# A nanobody against molybdopterin-guanine dinucleotide biosynthesis protein A

The target is molybdopterin-guanine dinucleotide biosynthesis protein A from Cyanophyceae, possibly a single domain of it.

Target sequence: MLKDIIQVIPKENYKLYLNFEDNCEGVVDISQLVEFSGIFAPLQDLNYFQTVKVNPEWGTIYWSNGADLDSDVLYSVVISSSLDQ

Starting nanobody, numbered sequentially along the chain: QVQLQESGGGLVQPGGSLRLSCAASGSEEILYIMGWYRQAPGKQRELVAAIRSGGGQEYADSVKGRFTISRDNAKNTVYLQMNSLKPEDTAVYYCTALDRSPLRLYWGQGTQVTVSS

Predicted structure:
Amino acid sequence: MLKDIIQVIPKENYKLYLNFEDNCEGVVDISQLVEFSGIFAPLQDLNYFQTVKVNPEWGTIYWSNGADLDSDVLYSVVISSSLDQ
Amino acid sequence: QVQLQESGGGLVQPGGSLRLSCAASGSEEILYIMGWYRQAPGKQRELVAAIRSGGGQEYADSVKGRFTISRDNAKNTVYLQMNSLKPEDTAVYYCTALDRSPLRLYWGQGTQVTVSS
């Protein structure tokens, strides 16, 4: 386990701001990480997508239908996608 | 289902160089992100470098200018060229791969790099 997620804030479209316990932070475009099929299919509805929450016991993010994303996966994306310039 | 095999670790003197390789098997698709993490005794695992399938690269500040990551998408293989090695680089180096189908982070078994006189 790399680092736990301590805050999630939905942004425009399918983007999420994430803050991790080591204060690493960034924005991830979830539509580029997952296919919106199976358990992730409801996430295509932006109103539903924006209901995402942090699970403080596991340090993950989740939606009420049981879809979740691991902190290790999201951390690896955030720290590997900080190249803006 | 994805398996990662690291090679190229060893003992090297300060100022020396090593080249790590990591081949991925068990995936029909190009892996989205491949990378290297390291863990020194008593420390947490930390990013060293990562490279996306499109070529975008990231480095930890402690290795910028000394280490270079590259990948061969046809072979699903990632490389780490480590130059100007310091004792502080001593660690077990782990290859990683992020697959998107399903979305999953895979880890290699690790290869030891020791930088010592």
């Amino acid at each position: 386990m790399l680092k736990d997620i301590i805050q999630v804030i939905p942004k425009e479209n399918y983007k999420l701001y994430l803050n991790f316990e080591d204060n690493c932070e960034g924005v991830v475009d979830i539509s580029q990480l997952v296919e919106f099929s199976g358990i992730f299919a409801p996430l295509q509805d932006l109103n539903y997508f924006q209901t995402v929450k942090v699970n403080p016991e596991w340090g993950t993010i989740y939606w009420s239908n049981g879809a979740d994303l691991d902190s290790d996966v999201l951390y690896s994306v955030v720290i590997s996608s900080s190249l803006d310039q | 289902q994805v398996q990662l095999q690291e090679s190229g670790g060893g003992l090297v003197q300060p100022g020396g160089s090593l080249r790590l390789s990591c081949a991925a098997s068990g995936s029909e698709e190009i892996l989205y992100i491949m990378g290297w993490y390291r863990q020194a005794p008593g420390k947490q695992r930390e990013l060293v470098a990562a490279i996306r399938s499109g070529g975008g690269q990231e480095y930890a500040d402690s290795v910028k200018g000394r280490f270079t990551i590259s990948r061969d998408n046809a072979k699903n293989t990632v490389y780490l060229q480590m130059n100007s090695l310091k004792p502080e680089d001593t660690a077990v180096y782990y290859c990683t791969a992020l697959d998107r189908s399903p979305l999953r982070l895979y880890w290699g078994q690790g290869t030891q790099v020791t930088v010592s006189s």

Every structure and binding effect described here comes from computation, not from measurement.

## CDR2 and the neighbouring loops

Step 1 changes Q to F at position 57 in the binder's CDR2, where the glutamine only grazes target L83. Predicted binding is about the same, so the starting design remains the parent, the design on which the next change is made. F57 brushes target S82, and binder R52 gains a hydrogen bond to the backbone of target V77. The ring probably lies too far out to bury much surface.

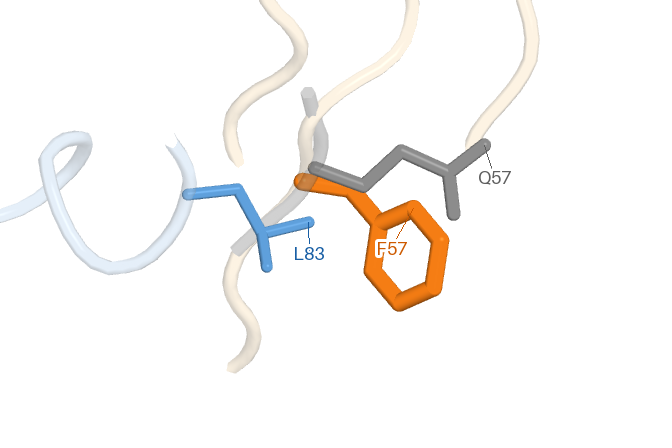
Q to F at position 57 beside target L83, with the old side chain in gray, the new one in orange and the target in blue. These views use one predicted model apiece and draw its polar contacts as dashes; a bond that most other predictions lack is treated as absent in the text.

Step 2 changes L to T at position 105 in CDR3, where the leucine rests against target D72 and S76. The predicted loss is large, and the parent stays. No reliable binding pose emerges, perhaps because the shorter, more polar threonine cannot cover this stretch of helix.

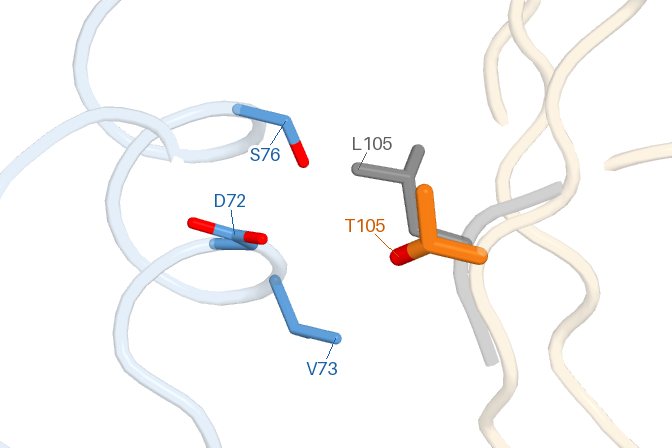
L to T at position 105, overlaid on the parent's pose, with target D72, V73 and S76.

Step 3 pairs Y to R at position 32 in CDR1 with E to Y at position 58 in CDR2. The tyrosine lies against target L33, and the glutamate against target S80 and L83. This is a much poorer predicted binder and is dropped. Its placement is uncertain, and either change could be responsible.

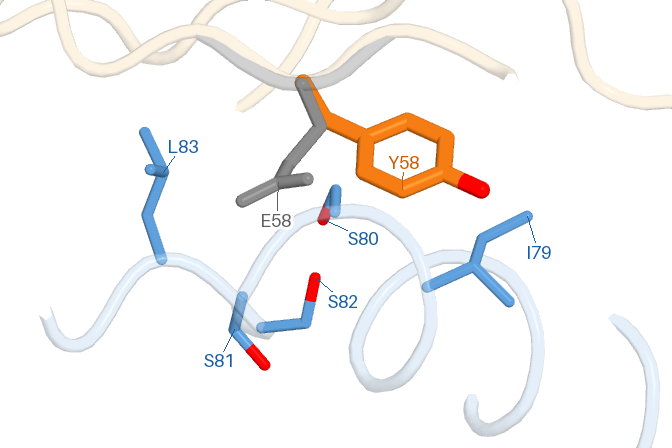
E to Y at position 58, overlaid on the parent's pose, with target I79 to L83.

Step 4 combines I to G at position 33 with R to T at position 100. The isoleucine contacts target V77 and S80, while the arginine hydrogen-bonds to the backbone of target Q32. The pair is predicted to be very damaging and is discarded. With no dependable pose, lost packing and lost reach are both plausible causes.

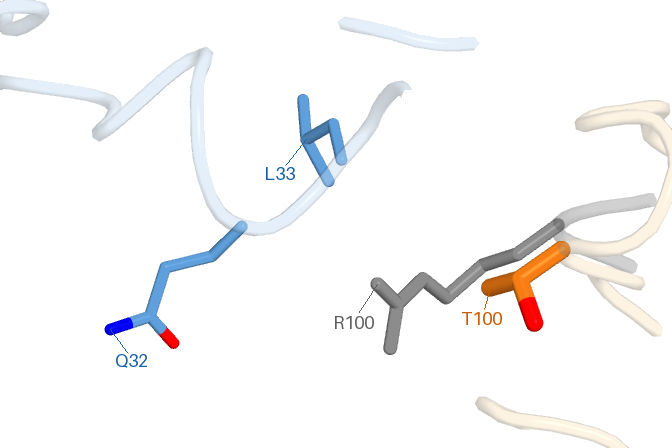
R to T at position 100, overlaid on the parent's pose, with target Q32 and L33.

Step 5 changes E to N at position 58 alone, replacing the glutamate against target S80 and L83. The result is a predicted gain and becomes the parent. N58 hydrogen-bonds to the backbone of target I79. Binder A50 now meets target S80, and binder R52 hydrogen-bonds to S80 and the V77 backbone. Carbonyls at the end of a helix often lack partners, and an amide can donate to them where a carboxylate cannot.

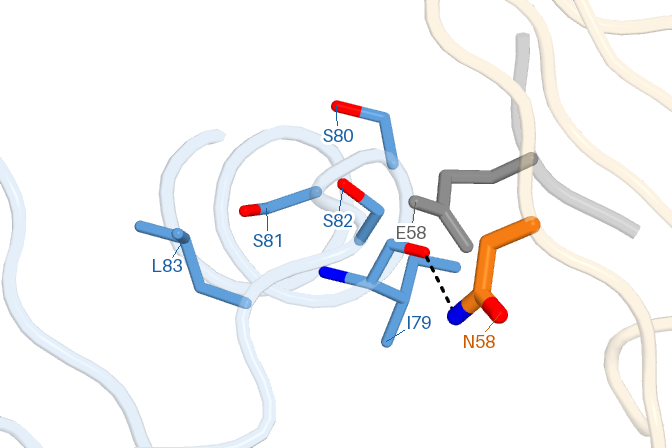
E to N at position 58, with target I79 to L83.

## Along the helix from target D72 to S81

Step 6 changes L to Y at position 105, whose leucine leans on target D72. The variant is predicted to bind far worse and is set aside. It has no convincing pose. Since both a smaller and a larger replacement fare badly, the site seems to favor leucine's size and nonpolar character.

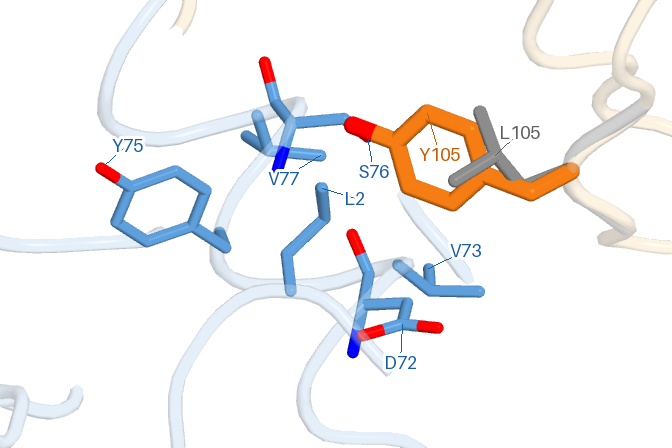
L to Y at position 105, overlaid on the parent's pose, with target residues including D72, V73 and S76.

Step 7 changes L to N at position 98 in CDR3, where the leucine covers target V73. A large predicted loss leaves the parent in place. The pose is unresolved. Asparagine is near leucine in size, so the likely problem is a polar amide facing a valine that offers it no side-chain hydrogen bond.

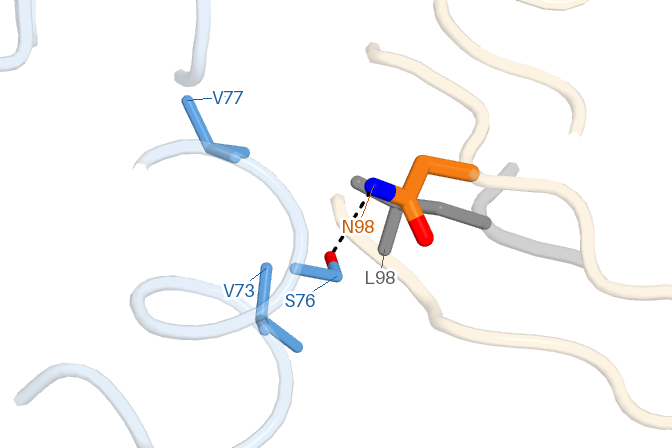
L to N at position 98, with target V73, S76 and V77.

Step 8 changes R to W at position 52 in CDR2, replacing the arginine that hydrogen-bonds to target S80 and the V77 backbone. This is a better predicted binder and becomes the parent. W52 lies across target S80 and S81, binder N58 bonds to the S80 backbone, and binder R100 and L103 pack against target L33. Binder I33 loses its contacts with target V77 and S80, as does binder Y37 with target L2. Small serines may leave room for a broad ring, whose burial outweighs these losses.

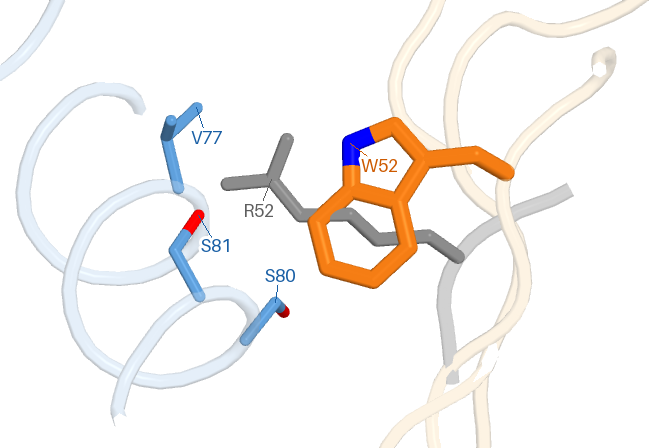
R to W at position 52, with target V77, S80 and S81.

## Around the CDR loops

Step 9 changes S to G at position 53 and Y to R at position 59, two CDR2 residues without lasting target contacts. Together they are predicted to be advantageous and are carried forward. G53 still makes no stable contact, and R59 only skims target L83 and D84. Attraction to D84 or a more adaptable loop might help, but the contacts do not settle it.

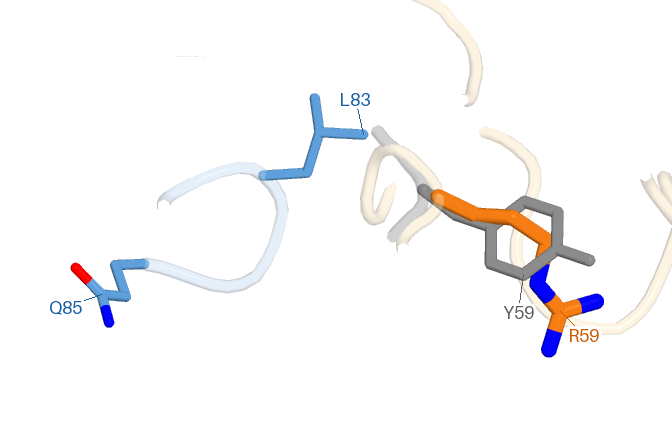
Y to R at position 59, with target L83 and Q85.

Step 10 changes L to M at position 103 in CDR3, where the leucine sits against target L33 and V73. Predicted binding is far worse, and the parent is retained. M103 keeps those contacts and adds target V34, so the contacts do not explain the loss. Leucine's branched, less flexible shape may fit better.

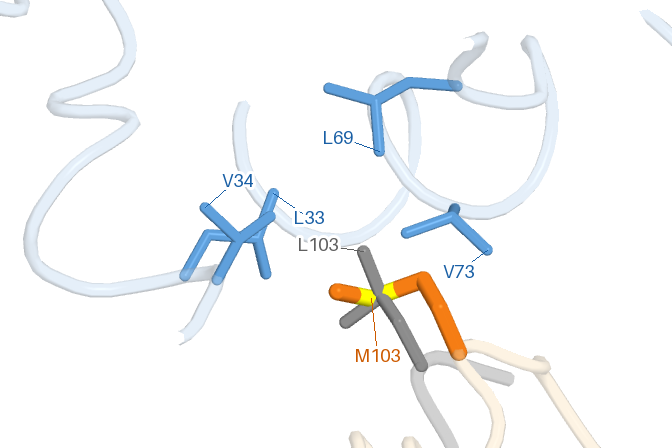
L to M at position 103, with target L33, V34, L69 and V73.

Step 11 changes E to S at position 29, I to L at position 33 and L to I at position 98. The glutamate has no persistent contact, the isoleucine touches target V77, and the leucine touches target V73. The combination is predicted to bind better and becomes the parent. Binder S29 stays clear, binder L33 and I98 keep their predecessors' partners, and binder R100 gains a hydrogen bond to the backbone of target L33. The swaps may refine the hydrophobic fit, though no single change can be credited.

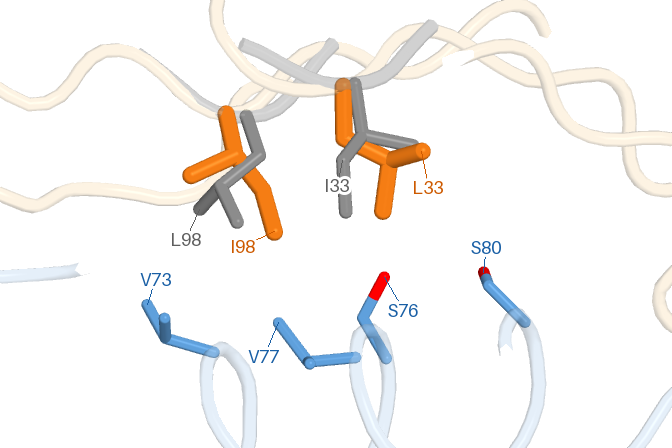
L to I at position 98 and I to L at position 33, with target V73, S76, V77 and S80.

Step 12 changes N to E at position 58 and I to P at position 98. The asparagine bonds to the target's S80 backbone and contacts its L83 and Q85, while the isoleucine covers target V73. The pair brings a large predicted loss and is dropped. No trustworthy pose results. Glutamate was the less favorable residue in step 5, and proline could also distort CDR3.

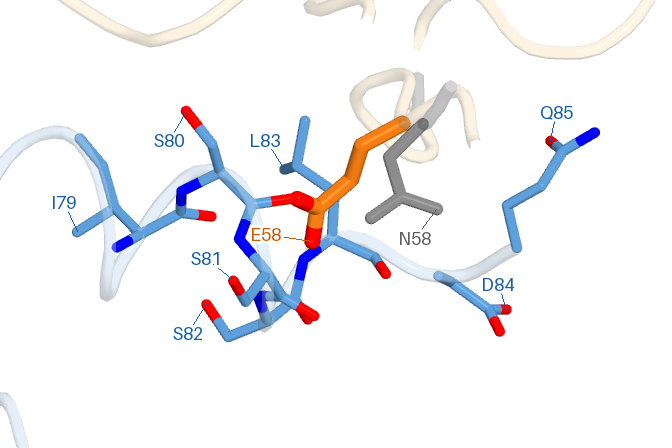
N to E at position 58, overlaid on the parent's pose, with target I79 to Q85.

Step 13 changes Y to L at position 32 and L to R at position 103. Both old residues contact target L33, and the leucine also meets target V73. The variant is a far poorer predicted binder and is not kept. Its pose is uncertain. A charge in this hydrophobic patch could be costly, as could removal of the ring.

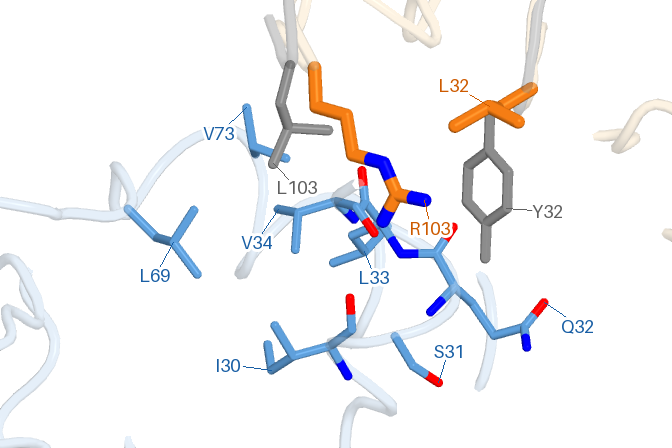
L to R at position 103 and Y to L at position 32, overlaid on the parent's pose, with target residues including L33, V34 and V73.

## The target's tail and adjoining helix

Step 14 changes Q to D at position 57, where the glutamine lightly touches target Q85. The change is predicted to be tolerated but makes little difference, so the parent stays. D57 has no lasting contact, which supports the reading from step 1 that this side chain is peripheral.

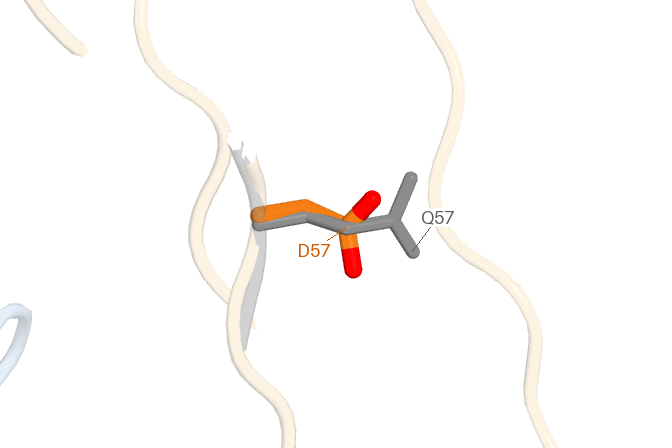
Q to D at position 57, with no target residue close enough to be drawn.

Step 15 changes Q to L at position 57 and N to M at position 58. The glutamine grazes target Q85, and the asparagine bonds to the target's S80 backbone while contacting its L83 and Q85. This variant is predicted to bind worse and is discarded. L57 forms a backbone-to-backbone hydrogen bond with target D84, and M58 rests on target S82. Binder W52 and W107 gain contacts with target V77 and M1 respectively, while binder A50 loses target S80. Losing the side-chain donor at 58 is a plausible cause, though it is not tested alone.

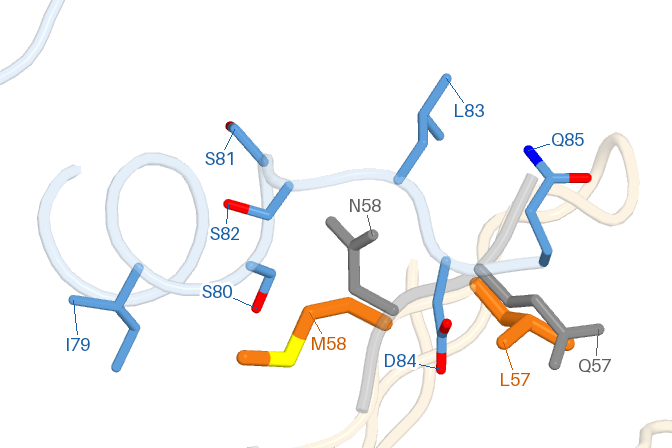
N to M at position 58 and Q to L at position 57, with target I79 to Q85.

Step 16 changes L to D at position 33 in CDR1, where the leucine presses on target V77. The change is predicted to be severely damaging, and the parent stands. No credible pose is found. A carboxylate against valine would probably shed water without gaining a polar partner.

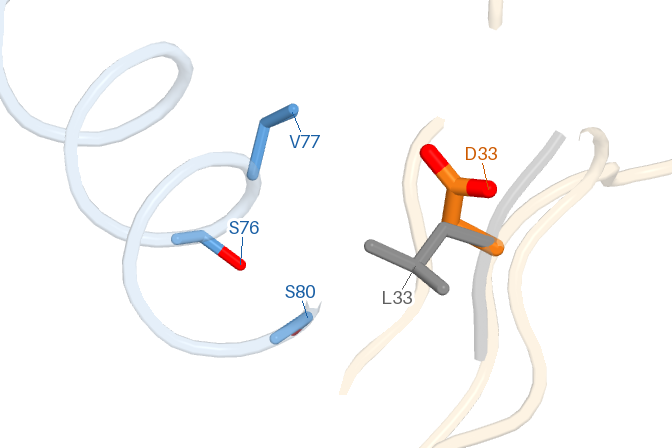
L to D at position 33, overlaid on the parent's pose, with target S76, V77 and S80.

Step 17 changes A to P at position 50 and N to K at position 58. The alanine touches target S80, and the asparagine bonds to that residue's backbone and contacts target L83 and Q85. The pair gives a predicted gain and becomes the parent. P50 contacts both target S80 and L83, while K58 packs along L83 and hydrogen-bonds to the backbones of S81 and L83. Proline adds nonpolar surface and lysine is a long-reaching donor, so either or both may help.

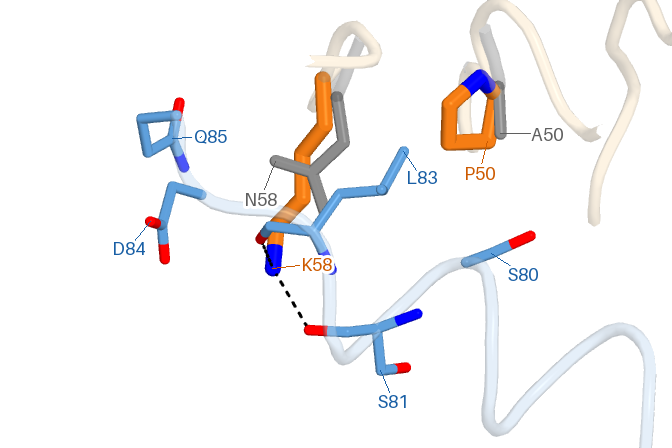
N to K at position 58 and A to P at position 50, with target S80, S81, L83, D84 and Q85.

## The patch around target L33 and V73

Step 18 changes P to E at position 102 and L to R at position 103. The proline has no regular target contact, and the leucine spans target L33 and V73. The predicted loss is large, so neither change is kept. The pose is unreliable. Arginine may again be ill suited to the patch, but removing proline could also loosen CDR3.

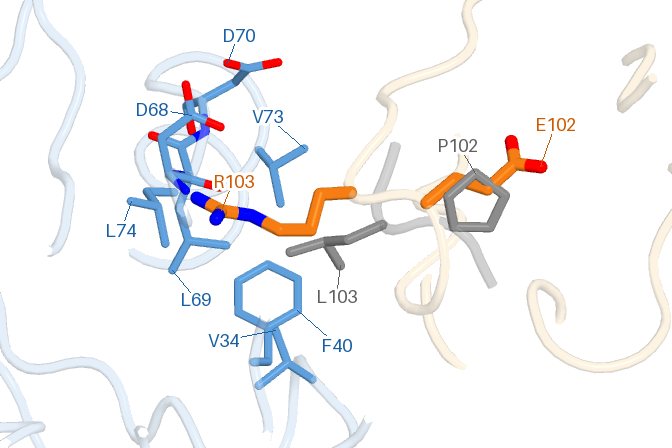
L to R at position 103 and P to E at position 102, overlaid on the parent's pose, with target residues including V34, L69, D70 and V73.

Step 19 changes Y to L at position 32, G to I at position 56 and L to R at position 103. The tyrosine contacts target Q32 and L33, the glycine has no stable partner, and the leucine contacts target L33 and V73. The variant is predicted to bind much worse and is dropped. It too lacks a dependable pose. R103 is shared with steps 13 and 18, which makes it a suspect, although it never appears alone.

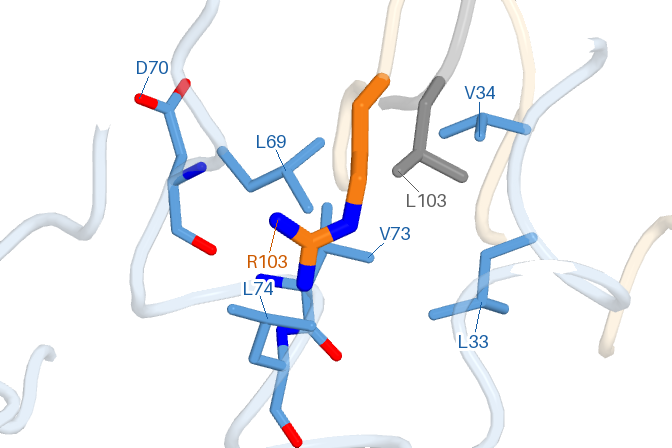
L to R at position 103, overlaid on the parent's pose, with target residues including L33, V34, L69 and V73.

## The whole interface

The best design is the one from step 17, a far better predicted binder than the start, with a confidently modelled interface. It carries S29, L33, P50, W52, G53, K58, R59 and I98.

Its sequence: QVQLQESGGGLVQPGGSLRLSCAASGSESILYLMGWYRQAPGKQRELVAPIWGGGGQKRADSVKGRFTISRDNAKNTVYLQMNSLKPEDTAVYYCTAIDRSPLRLYWGQGTQVTVSS

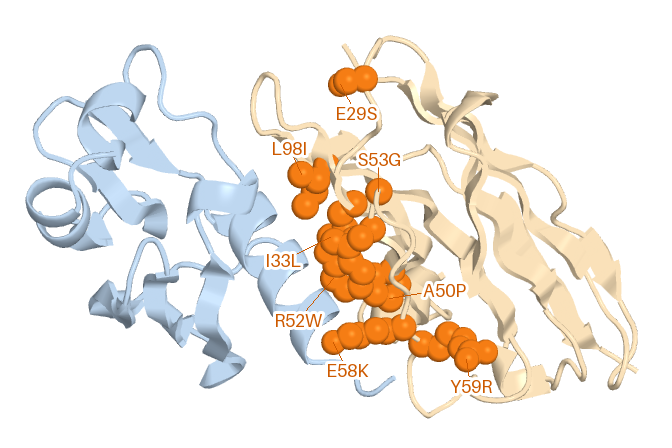
The whole final complex, with the target in pale blue, the binder in pale orange and the side chains that differ from the start as orange spheres.

The predictions favor branched hydrophobic side chains along the target's helical face: binder L33 on target V77, I98 on V73, L103 between target L33 and V73, and L105 against D72 and S76. Beside them, binder Y32 and R100 engage target Q32 and L33, the arginine through hydrogen bonds to their backbone. Neither is changed alone, so their individual importance is less certain.

Toward the target's tail, the predictions favor tryptophan at binder position 52, over target S80 and S81. At 58 they favor a donor that reaches the target's backbone, either asparagine or lysine, the latter tested together with P50. The binder's framework contributes too: Y37 and L47 pack on target I79, and K64 bonds to the backbone of target D84 and Q85. Binder D61 lies near the like-charged target D84, a possible repulsion that remains untested.

Position 57 appears to accept varied side chains. The predictions argue against glutamate at 58, polar or charged residues at the hydrophobic contacts, and changes of size or shape at 103 and 105, where even methionine for L103 brings a large predicted loss.